# Antibody recognition of a Pedobacter acyl carrier protein

The target was an acyl carrier protein from Pedobacter, and the binder an antibody Fv. Structures and binding effects described here were computed and should not be taken as laboratory observations.

Target sequence: MEEHKFLINFSKQFDETDPELIKIDTNFRELDEWSSLTALSVMAMSDTEYGVNLTAEDLGKSSTLADIYRIIKGKL

Starting heavy and light chains: VH: QVQLQESGPGLVKPSETLSLTCSVSGGGFTKVLLTWIRQPPGKGLEWVGYIFSSRIIEYNPSLKSRITISVAPSKNHFSLELTSMTAADTAVYYCARRVLIRLRIQDYWGQGTLVTVSS VL: DIVMTQSPVSLPVTPGEPASISCNSSQSLDEPNGISSLDWYLQKPGQSPKLMIYLYSKRAFGVPDRFSGSGSGTDFTLKISRVEAEDVGVYYCMQSSLLPFTFGPGTRVDIK

The site combined an exposed helical face, bearing L37, L40, M43 and A44, with acidic loops containing D15, E16, D32 and E33. Residues are numbered sequentially along each chain. Antibody residues are labelled heavy or light, and all others belong to the target.

In the starting design, the first lead, heavy L33, Y50, F52, I56 and R98 rested against the helix. Heavy R55 paired with target D47, and heavy K31 hydrogen-bonded to the backbone of target K12.

## Heavy R102N + heavy D107E

This mutant was predicted to bind about as tightly as the starting design, which remained the lead. In CDR-H3, heavy R102 had only grazed target E16, whereas the asparagine reached it through a backbone hydrogen bond, to no evident benefit. Neither acid at heavy 107 engaged the target steadily.

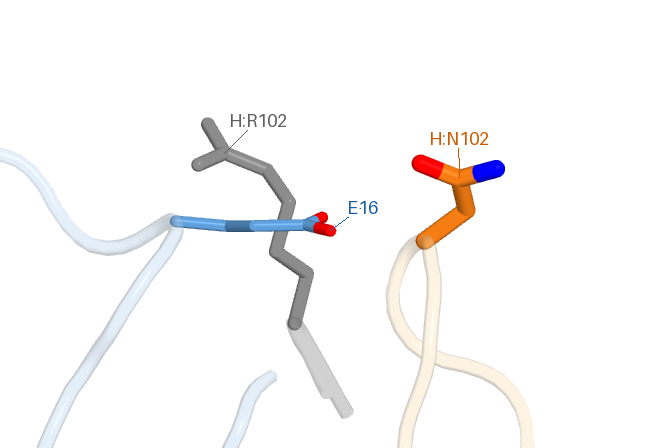
Heavy R102N beside target E16, with the old binder superposed on the new pose, the old side chain gray, the new one orange and the target blue. Here and below, any dashes link polar atoms that lie close in one sampled model; the text follows the consensus of the predictions, so the two can differ.

## Heavy F52W

Heavy F52W was predicted to weaken binding and was dropped. The CDR-H2 phenylalanine had lain against target L37, L40 and S41. Tryptophan reached A44 and hydrogen-bonded to the L40 backbone, but left L37. The pose shifted, and although light E31 gained a salt bridge to target R29, heavy K31 and R55 lost hydrogen bonds and heavy I56 lost target L40. The larger ring probably did not fit without displacing its neighbors.

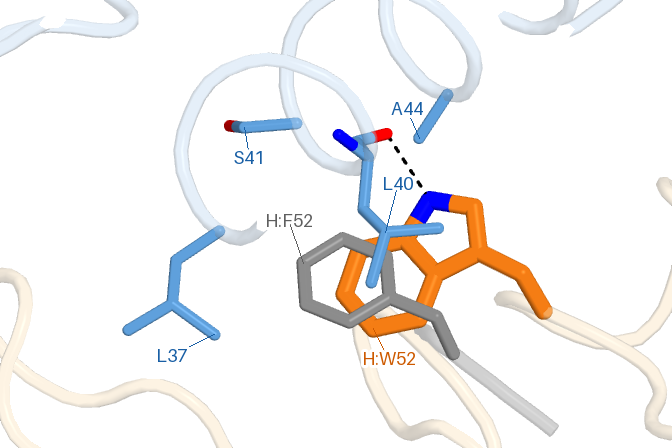
Heavy F52W with target L37, L40, S41 and A44.

## Heavy F52G

With glycine at heavy 52, the antibody was predicted to bind far more weakly, and the lead stood. No reliable binding geometry emerged. Removing the ring presumably left a hollow over target L37 and L40, forfeiting the burial of their nonpolar surface.

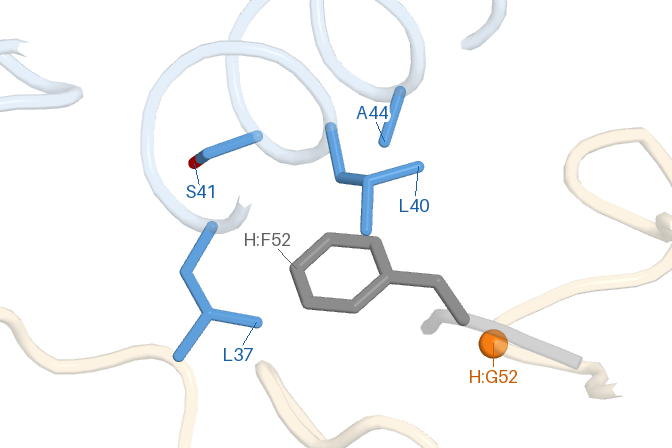
Heavy F52G superposed on the earlier design's pose, with target L37, L40, S41 and A44.

## Heavy L100R + light I35R

These changes were predicted to stabilize the complex, and the mutant became the current lead. Heavy L100 had merely brushed target S35 and L37, while the arginine formed salt bridges with D15 and E33 and hydrogen-bonded to the Q13 backbone. Light I35 had lacked a steady partner, but its replacement bound both the carboxylate and backbone of target D32. Nearby, light P32 and N33 gained contacts with target E30 and R29, respectively. Both long, positive side chains suited the acidic loops, though their contributions could not be separated.

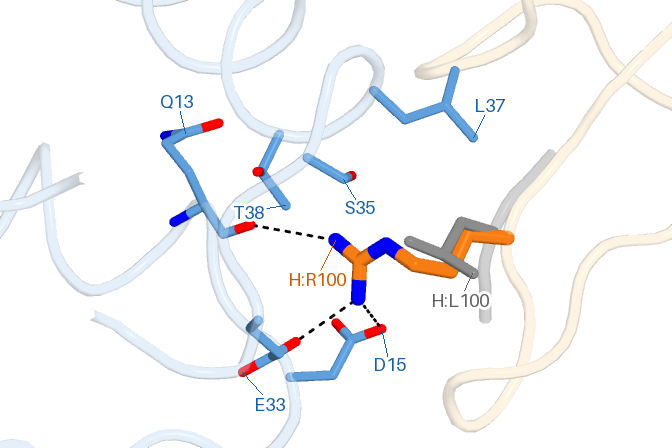
Heavy L100R with target Q13, D15, E33, S35, L37 and T38.

## Heavy R55H + light P32D

The mutant was predicted to bind much more weakly than the current lead and was set aside. Histidine kept a hydrogen bond to target D47 but lost the arginine's salt bridge and its bond to T48. In CDR-L1, aspartate abandoned the proline's contacts with target R29 and E30, light N33 lost a hydrogen bond, and light R35 lost its salt bridge. An acid replacing a rigid proline may have unsettled this loop, but either change could have contributed.

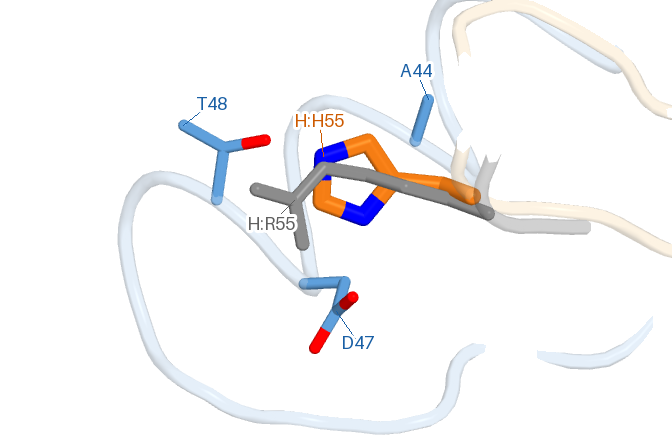
Heavy R55H with target A44, D47 and T48.

## Heavy L103G + light S96M

Together these changes were predicted to strengthen binding, and both entered the current lead. Heavy L103 had leaned against target E16 and E33, while glycine instead made a backbone hydrogen bond to D15. Light 96, previously at the fringe of target S36, also gained a backbone hydrogen bond to that serine, although light P32 lost touch with target E30. Removing a greasy side chain from among carboxylates may have let the main chain approach, but neither change was tested alone.

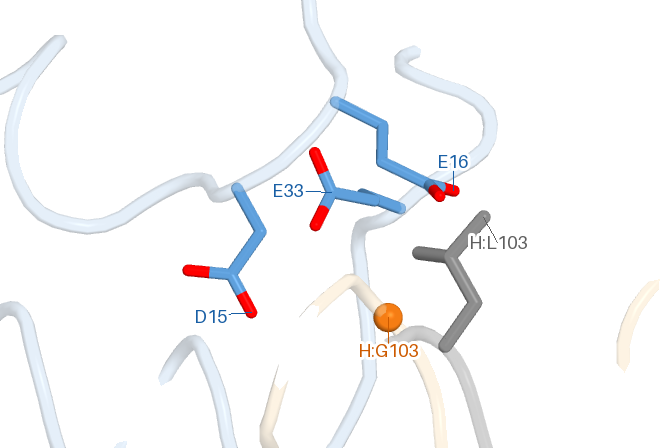
Heavy L103G with target D15, E16 and E33.

## Heavy F52D + light N33L

This pair was predicted to destabilize the complex severely and was discarded. The mutant could not be placed on the target with confidence. Aspartate put a charge where heavy F52 had covered nonpolar surface. Light N33 had hydrogen-bonded to the backbone of target L31 and W34, which a leucine side chain cannot do. Either loss might have sufficed.

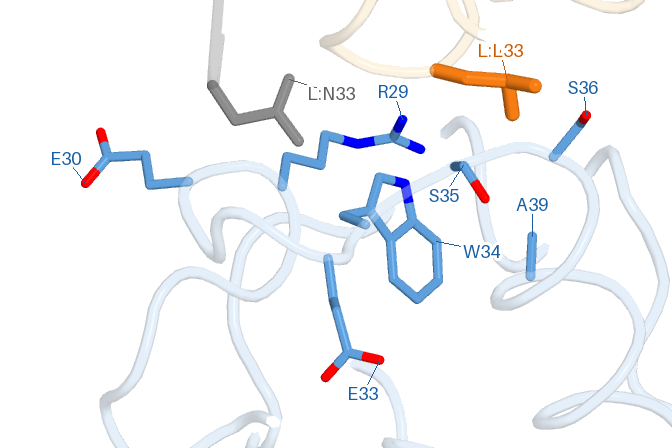
Light N33L superposed on the earlier design's pose, near target R29, E30, W34 and S35.

## Heavy R55L

Heavy R55L left predicted binding essentially unchanged and was not adopted. Leucine gave up the salt bridge to target D47 and the hydrogen bond to T48, resting against A44 and D47 instead. The ion pair therefore seemed replaceable, perhaps because nonpolar contact compensated for it.

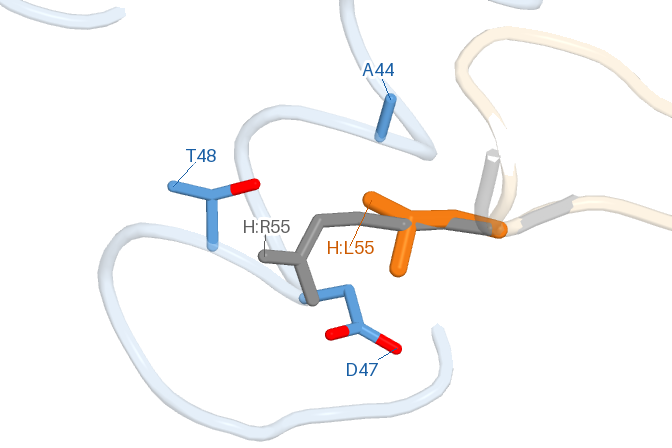
Heavy R55L with target A44, D47 and T48.

## Heavy F52L + heavy R100Y

Far weaker binding was predicted for this mutant, so the current lead was kept. No dependable pose was found. Leucine was nonpolar but lacked the broad, flat ring of heavy F52, and tyrosine could not reproduce the salt bridges from heavy R100 to target D15 and E33. The penalty could not be divided between them.

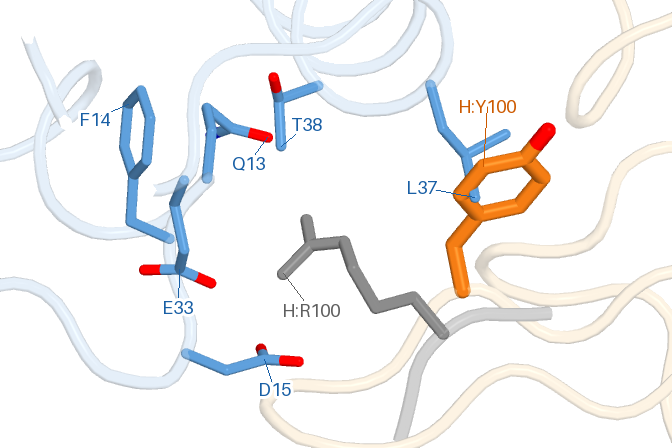
Heavy R100Y superposed on the earlier design's pose, near target Q13, D15, E33 and T38.

## Light S37D

The light S37D mutant was predicted to bind more tightly and took over as the current lead. Serine had scarcely reached target S36, whereas aspartate sat against it and hydrogen-bonded to both its hydroxyl and backbone. These bonds apparently outweighed the loss of the one from light M96 to the same serine. Even on an acidic target, a carboxylate could find local hydrogen-bond donors.

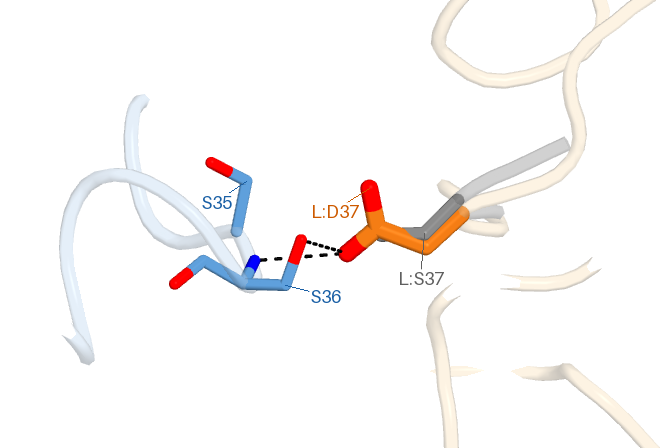
Light S37D with target S35 and S36.

## Heavy T30S + heavy Q106E

These changes were predicted to neither strengthen nor weaken binding appreciably, and were not retained. Neither position made lasting contact with the target before or after, which probably explained the indifference.

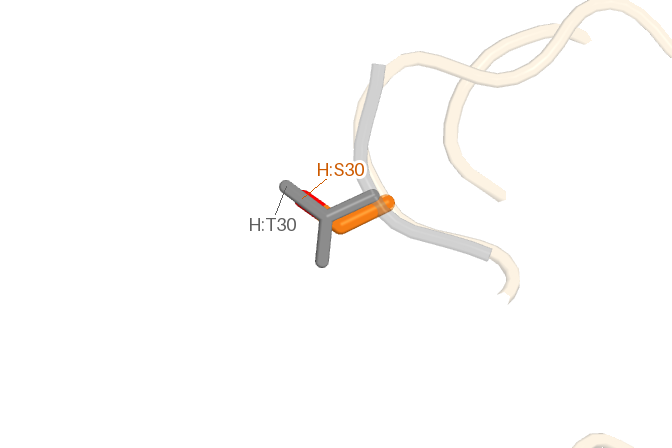
Heavy T30S, with no target residue near enough to be drawn.

## Heavy R55Y + light P32F

This combination was predicted to weaken binding sharply, leaving the current lead in place. Tyrosine lay against target D47 without the arginine's polar bonds, and phenylalanine hardly met target R29, where proline had rested. Light E31 lost its salt bridge to R29 and light N33 lost hydrogen bonds to R29 and L31, while light M96 regained its bond to target S36. The losses suggested a disturbed CDR-L1, without establishing which change was responsible.

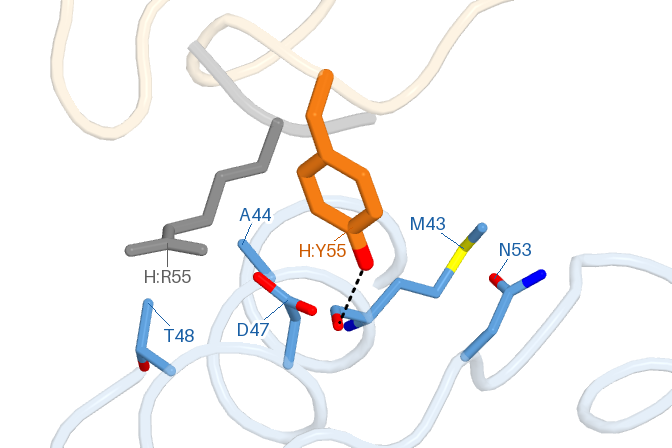
Heavy R55Y near target A44, D47 and T48.

## Heavy F52T + heavy I56L

The mutant was predicted to bind far more weakly and went no further. Its position on the target was unresolved. Threonine offered little to replace the heavy F52 ring, and leucine altered the branching of heavy I56, which had covered target L40, M43 and A44. The glycine result made heavy 52 the likelier cause, though not a proven one.

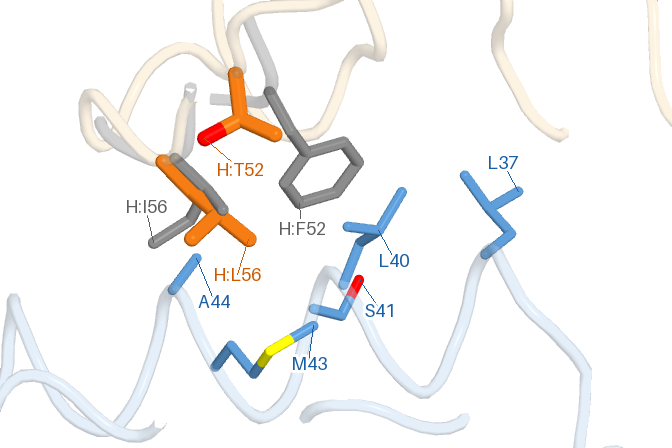
Heavy F52T + heavy I56L with target L37, L40, S41, M43 and A44.

## Light E31I + light D37V

These changes were predicted to destabilize the complex greatly, and neither was kept. Isoleucine forfeited the salt bridge to target R29, and valine still touched target S36 but without hydrogen bonds. Light P32 gained a backbone bond to target R29, while light N33 lost contacts with R29, E30 and L31. Nonpolar side chains seemed poor substitutes along this polar edge.

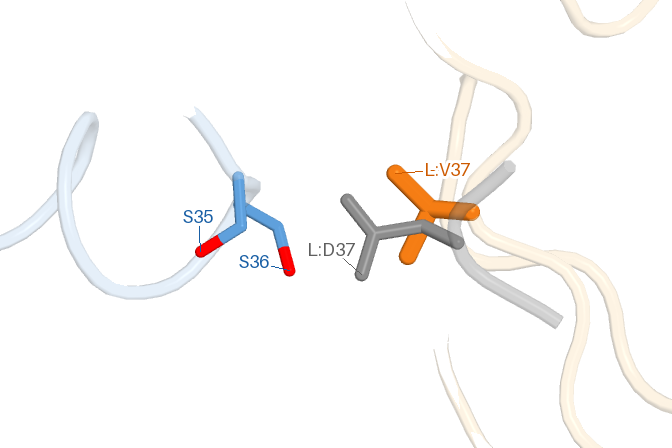
Light D37V with target S35 and S36.

## Heavy F52V + light D37E

Much weaker binding was predicted, and the current lead was retained. Glutamate preserved the hydrogen bonds to target S36 and also touched S35. Valine, however, reached only target L40, losing L37, S41 and A44, and heavy K31 and R55 lost hydrogen bonds. The contacts pointed toward the missing ring, although a cost from the longer acid could not be excluded.

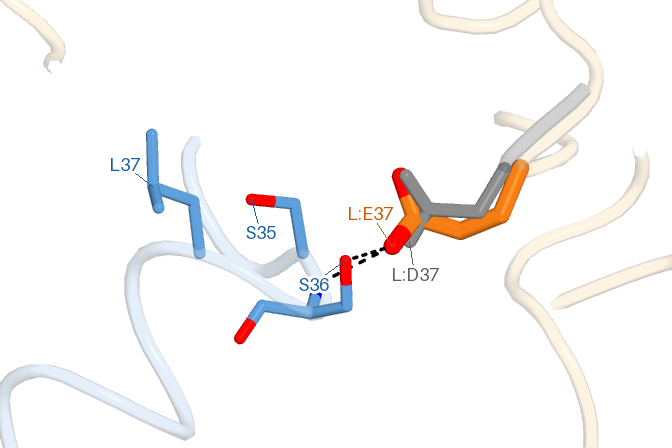
Light D37E with target S35, S36 and L37.

## Heavy R55Y

On its own, heavy R55Y was predicted to weaken binding and was not carried forward. Tyrosine again traded the polar bonds to target D47 and T48 for simple contact with D47. Farther away, light P32 and N33 gained contacts, but heavy K31 lost its bond to target K12 and light E31 its salt bridge. Since leucine had been tolerated, ring bulk seemed a likelier cause than lost charge. The larger penalty when light P32F was included suggested that replacing the proline carried its own cost.

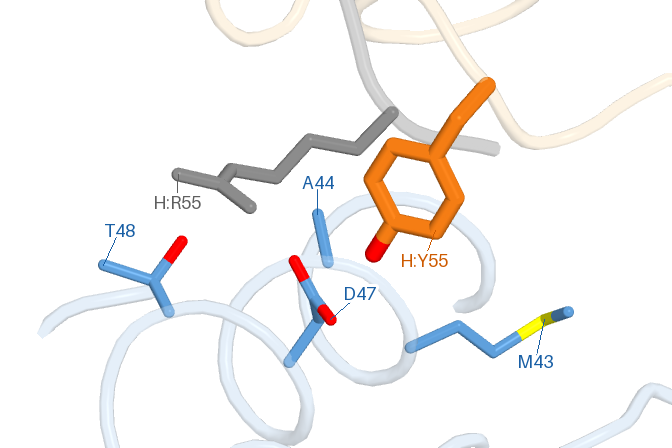
Heavy R55Y with target M43, A44, D47 and T48.

## The resulting antibody

The best design carried heavy L100R + heavy L103G + light I35R + light S37D + light S96M. It was predicted to bind far more tightly than the starting antibody, through a confidently modelled interface.

Final sequences: VH: QVQLQESGPGLVKPSETLSLTCSVSGGGFTKVLLTWIRQPPGKGLEWVGYIFSSRIIEYNPSLKSRITISVAPSKNHFSLELTSMTAADTAVYYCARRVRIRGRIQDYWGQGTLVTVSS VL: DIVMTQSPVSLPVTPGEPASISCNSSQSLDEPNGRSDLDWYLQKPGQSPKLMIYLYSKRAFGVPDRFSGSGSGTDFTLKISRVEAEDVGVYYCMQMSLLPFTFGPGTRVDIK

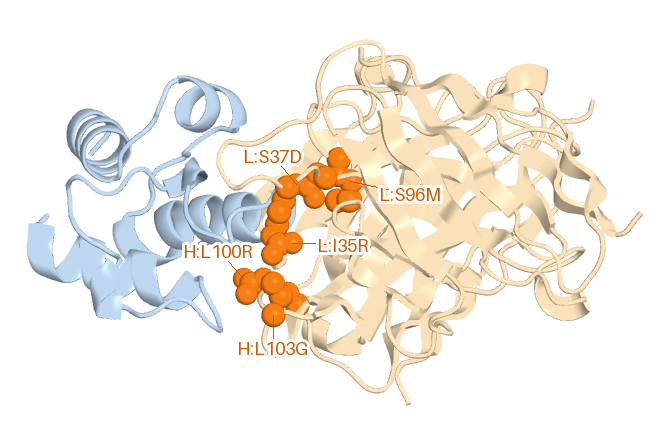
The final complex, with the target pale blue, the antibody pale orange and side chains differing from the start as orange spheres.

## What the target wants from a binder

The predictions favored a closely fitted nonpolar patch over target L37, L40, M43 and A44, centered on heavy F52 and flanked by heavy L33, Y50 and I56. Phenylalanine appeared to be the right size, since tryptophan and every mutant with a smaller residue there were predicted to bind more weakly. Heavy 55 accepted arginine or leucine, while tyrosine was disfavored.

At the acidic loops, the favored design had arginines at heavy 100, facing target D15 and E33, and light 35, facing target D32. Glycine at heavy 103 came with a backbone bond to target D15. It was introduced with light M96, whose own target contact did not persist.

Along CDR-L1, the predictions favored a carboxylate at light 37 for target S36. They also supported keeping light E31 for target R29, light P32 beside it, and light N33 for the target's loop backbone, although those positions were changed only in pairs. The main things to avoid were resizing the central ring and stripping polar partners from the target's loops.